Designing an antibody Fv against a Bradyrhizobium transposase InsH N-terminal domain-containing protein

Target sequence: MVRQGLCHEPLLQAISDFLDDQKDIIDQVRGDLTRGLKKAETGRSGLTPQQVLRSLVLMRVKNWNYRELRERIADGCTLRQFTDFYCLPVSRHDAFHRGFNRLTPERLKEINDLVVRAAVELGLEDG

Starting Fv, with VH and VL each numbered sequentially: VH: EVQLVESGGGLIQPGGSLRLSCAASGLTYYNPPMSWVRQAPGKGLEWVSVIELFFKTEYADSVKGRFTISRDNSKNTLYLQMNSLRAEDTAVYYCARDDGESYSWGQGTLVTVSS VL: DIQMTQSPSSLSASVGDRVTITCQASQDVDDELNWYQQKPGKAPKLLIYDATNLQTGVPSRFSGSGSGTDFTFTISSLQPEDIATYYCQQLYDTPYTFGQGTRLEIK

Every structure and binding outcome here comes from computation rather than experiment.

1. VL E32, in CDR-L1, hydrogen-bonds to target H93. What happens to binding with VL E32R? Predicted binding increases, making this the best design so far. Arginine keeps the hydrogen bond and also packs against H93, perhaps because its long, flat-ended side chain suits the histidine ring.

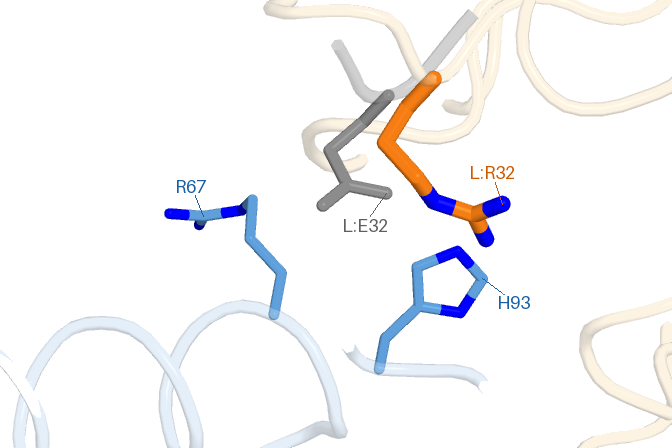
VL E32R beside target R67 and H93, with the old side chain gray, the new one orange and target residues blue. Each close-up shows one of several predicted models, with close polar atoms joined by dashes; the text follows the consensus of the predictions, so the two can differ.

2. VH D98, in CDR-H3, grazes target H97, while VL D93, in CDR-L3, packs against target R67 and forms a salt bridge with it. How do VH D98L and VL D93E together alter the interaction? The modelled interaction is greatly diminished, and no reliable pose emerges. Glutamate's extra length could misplace the bridge, or leucine could suit a polar site poorly; the pairing hides which matters.

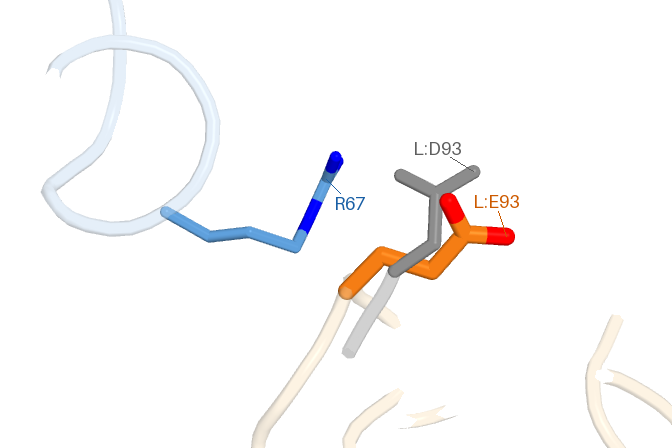
VL D93E beside target R67.

3. VH F54, in CDR-H2, rests against target L56 and R60, and VH D98 brushes target H97. Would VH F54H with VH D98N be a step backward? Yes, predicted binding worsens sharply, with no dependable pose. Histidine may be too polar to replace phenylalanine against leucine, though removing the aspartate's charge could also contribute.

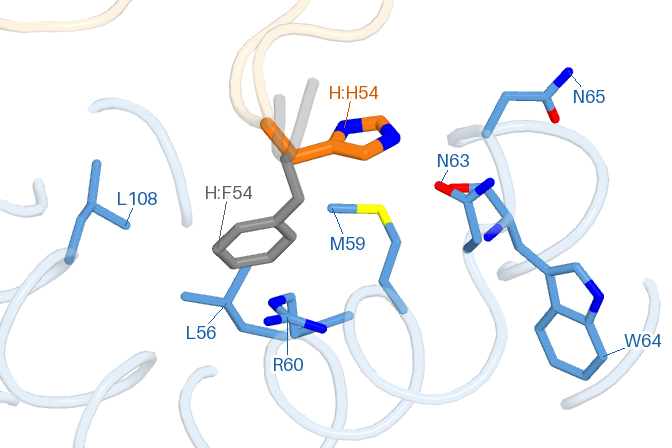
VH F54H among target residues including L56, M59 and R60.

4. VL R32 packs against and hydrogen-bonds to target H93, and VL D93 pairs with target R67. Would VL R32K plus VL D93S beat the best design so far? Probably not; it is predicted to fall far short, and its placement is uncertain. Lysine lacks arginine's flat end and serine cannot form a salt bridge, so either could be responsible.

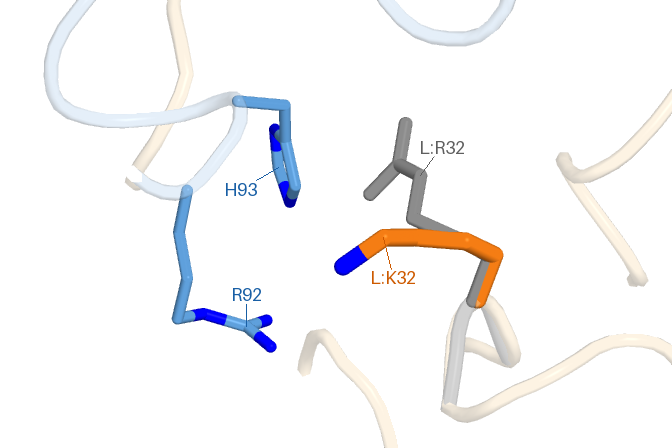
VL R32K, laid onto the earlier design's pose, beside target R92 and H93.

5. VL Y92, in CDR-L3, packs against target R67, hydrogen-bonds to it through the backbone, and also hydrogen-bonds to target E71. Does VL Y92K improve, impair or maintain binding? It is predicted to impair binding severely, leaving no credible pose. Replacing an aromatic ring with a positive charge beside an arginine plausibly trades packing for repulsion.

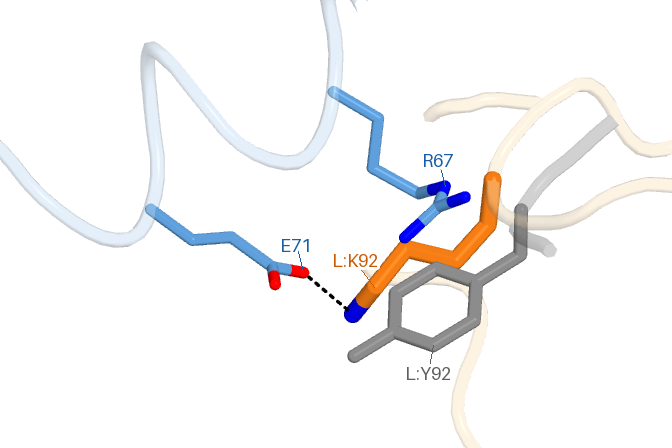
VL Y92K beside target R67 and E71.

6. VH E52, in CDR-H2, only skims target N65, while VL R32 engages target H93. What happens to binding with VH E52Q and VL R32Y? Predicted binding increases, and both mutations carry forward. VH Q52 still skims N65, while VL Y32 gives up the hydrogen bond but packs against both target R67 and H93. Elsewhere, VH F54 gains target M59 and VL Y92 loses its bond to target E71. A ring spanning two residues is an attractive explanation, but neither mutation is isolated.

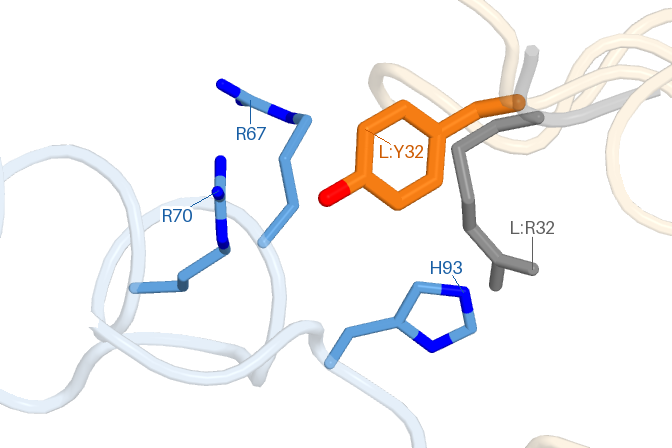
VL R32Y beside target R67, R70 and H93.

7. VH Y29, in CDR-H1, lies against target R35, T104 and P105, and VL Y32 against target R67 and H93. How do VH Y29D and VL Y32E alter the interaction? The computed interaction is drastically diminished, with no trustworthy pose. Both mutations swap a broad ring for a smaller acid, probably sacrificing packing that nearby arginines cannot repay through charge.

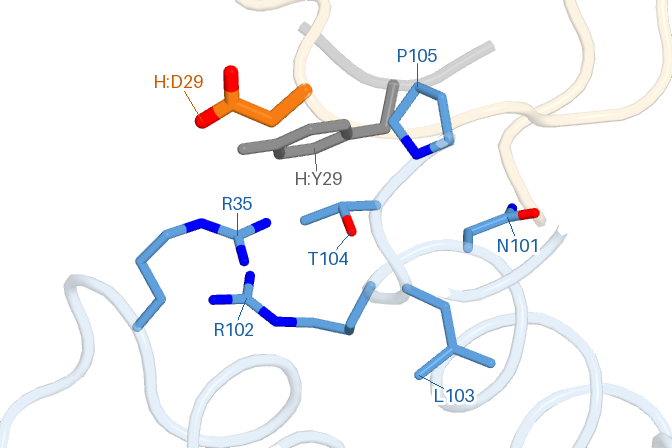
VH Y29D among target residues including R35, T104 and P105.

8. VH F54 now contacts target L56, M59 and R60, while VL Y32 spans target R67 and H93. Would VH F54H with VL Y32S be a step backward? Yes, predicted binding is far worse, and the Fv finds no convincing placement. Serine is probably too small to span that pair. VH H54 has now appeared in two much poorer designs, but never alone.

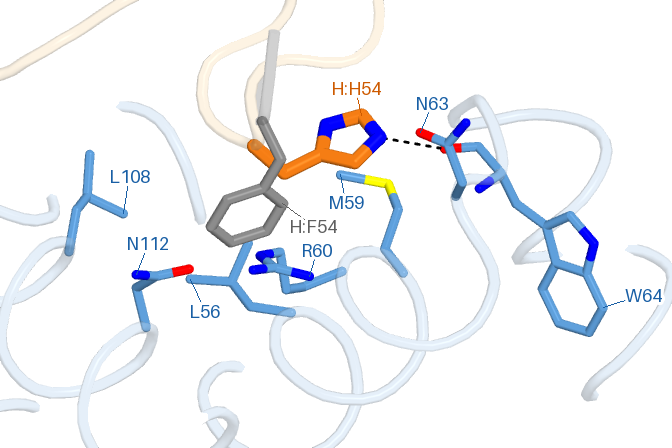
VH F54H among target residues including L56, M59, R60 and N112.

9. VH D98 sits at the edge of target H97, and VL Y32 packs against target R67 and H93. Would VH D98H plus VL Y32E beat the best design so far? Probably not; it is predicted to trail by a wide margin. VH H98 packs against H97 and makes a backbone hydrogen bond to target N101, but VL E32 retains only H93. VL D50 also approaches the like-charged target D94, and VH F54 loses target M59. These costs may outweigh the new contacts.

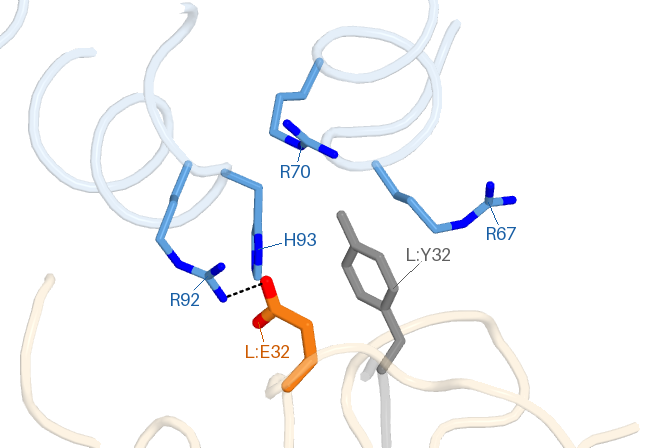
VL Y32E beside target R67, R70, R92 and H93.

10. VH K56, in CDR-H2, packs against target N63, hydrogen-bonds to its backbone and forms a salt bridge with target E68. VH E101, in CDR-H3, packs against and bridges to target R98, near the like-charged target D94. Do VH K56L and VH E101N improve, impair or maintain binding? They are predicted to impair it. VH L56 keeps only the N63 packing, and VH N101 merely grazes D94. VH D98 gains a bridge to target R67, but VL Y92 loses R67 and VH F54 loses target M59. The lost polar contacts likely cost more than relieving the repulsion saves.

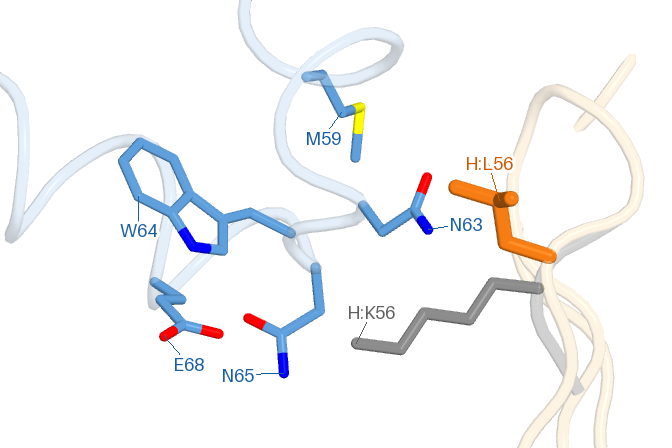
VH K56L among target residues including N63, N65 and E68.

11. VL Y32 lies across target R67 and H93. What happens to binding with VL Y32M alone? Predicted binding decreases steeply. Methionine packs only against H93, VH F54 loses target M59, and VL D50 nears target D94. A new hydrogen bond from VH D98 to target H97 and a salt bridge from VL D30 to target R70 do not compensate. This single mutation suggests that tyrosine's broad ring offers something a flexible hydrophobic chain cannot.

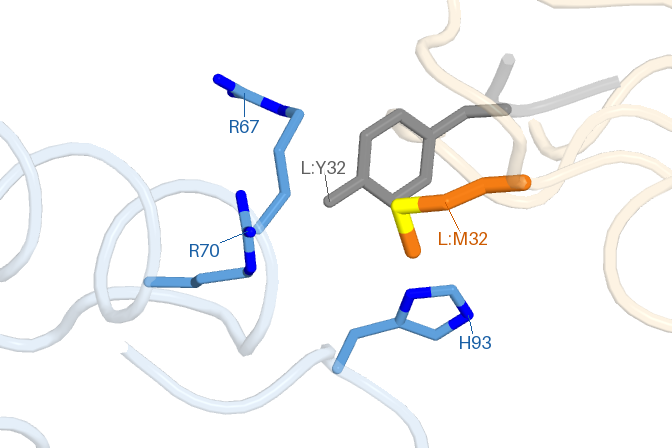
VL Y32M beside target R67, R70 and H93.

12. VH Y29 packs against target R35, T104 and P105, and VH Q52 brushes target N65. How do VH Y29F and VH Q52N alter the interaction? The modelled interaction is enhanced, and this becomes the best design so far. VH F29 keeps the same partners, suggesting the hydroxyl is dispensable, while VH N52 makes no steady contact. VH N31 gains packing on target N101 and VH E101 on target D94, while VH F54 loses target M59 and VH K56 its bridge to target E68. The contacts do not clearly explain the gain or credit either mutation.

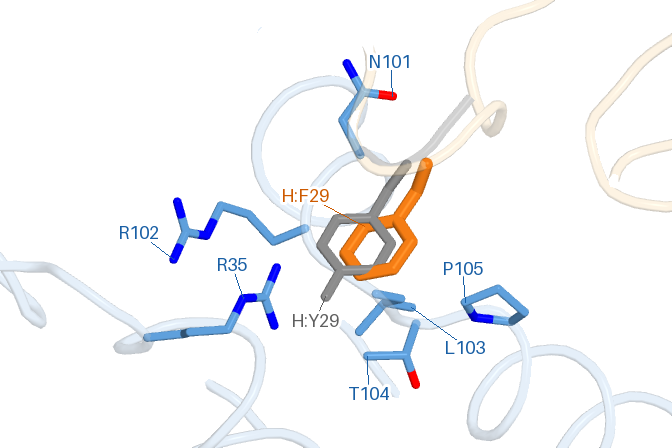
VH Y29F among target residues including R35, T104 and P105.

13. VH D99, in CDR-H3, makes a backbone hydrogen bond with target N101. Would VH D99E be a step backward? Yes, predicted binding worsens. The bond disappears, and glutamate only grazes target H97 and N101. With charge unchanged, the extra length probably disturbs the loop's fit.

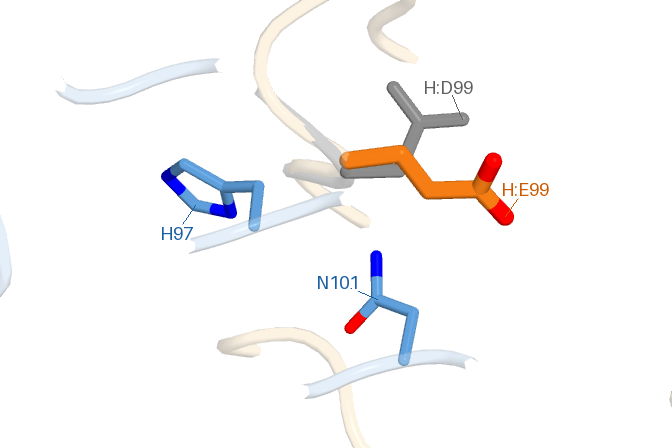
VH D99E beside target H97 and N101.

14. VH P32, in CDR-H1, packs against target N101. Would VH P32V beat the best design so far? Probably not; it is expected to fall far short. Valine scarcely reaches N101, and VH F29 loses target R35, T104 and P105. VH Y30 instead packs against target P105 and L108 and hydrogen-bonds to the backbone of target L103. This rearrangement suggests that proline's rigidity holds the loop in shape.

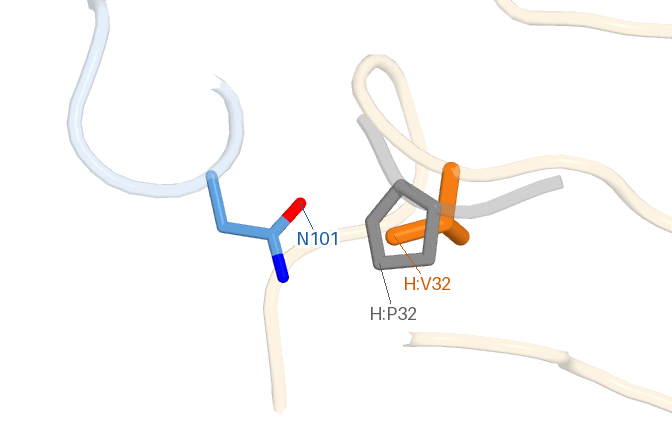
VH P32V beside target N101.

The best design overall is design 12, which differs from the start by VH Y29F, VH E52N and VL E32Y. It has a confidently modelled interface and is predicted to bind far better than the starting Fv.

Final sequence: VH: EVQLVESGGGLIQPGGSLRLSCAASGLTFYNPPMSWVRQAPGKGLEWVSVINLFFKTEYADSVKGRFTISRDNSKNTLYLQMNSLRAEDTAVYYCARDDGESYSWGQGTLVTVSS VL: DIQMTQSPSSLSASVGDRVTITCQASQDVDDYLNWYQQKPGKAPKLLIYDATNLQTGVPSRFSGSGSGTDFTFTISSLQPEDIATYYCQQLYDTPYTFGQGTRLEIK

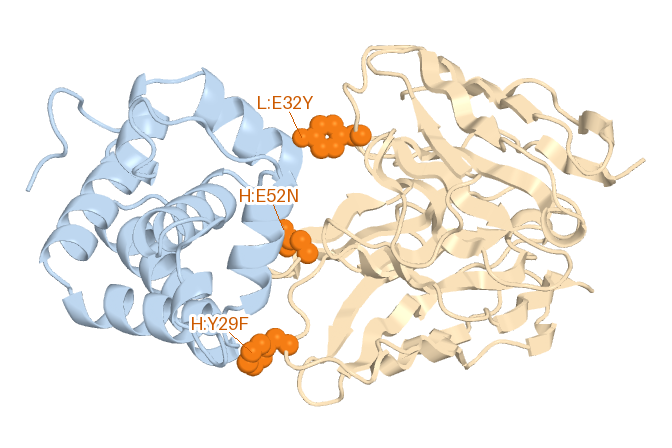
The final complex, with the target pale blue, the binder pale orange and side chains that differ from the start as orange spheres.

Against this target, the predictions favor aromatic packing: tyrosine at VL 32 across target R67 and H93, and tyrosine at VL 92 against R67. Around target N101, they favor proline at VH 32 and the short aspartate at VH 99. These preferences have the clearest support, because each is tested by a single mutation.

Paired mutations more tentatively favor a ring at VH 29 against target R35, T104 and P105, phenylalanine at VH 54 against target L56 and R60, and a neutral amide at VH 52. They also support keeping VH K56 at target N63, VH E101 at target R98, VL D93 at target R67, and VH D98.

The predictions discourage replacing interface rings with small, charged or flexible side chains, placing lysine at VL 92 beside target R67, and removing the proline at VH 32. Even a mutation that preserves charge can lower predicted binding when its length no longer fits.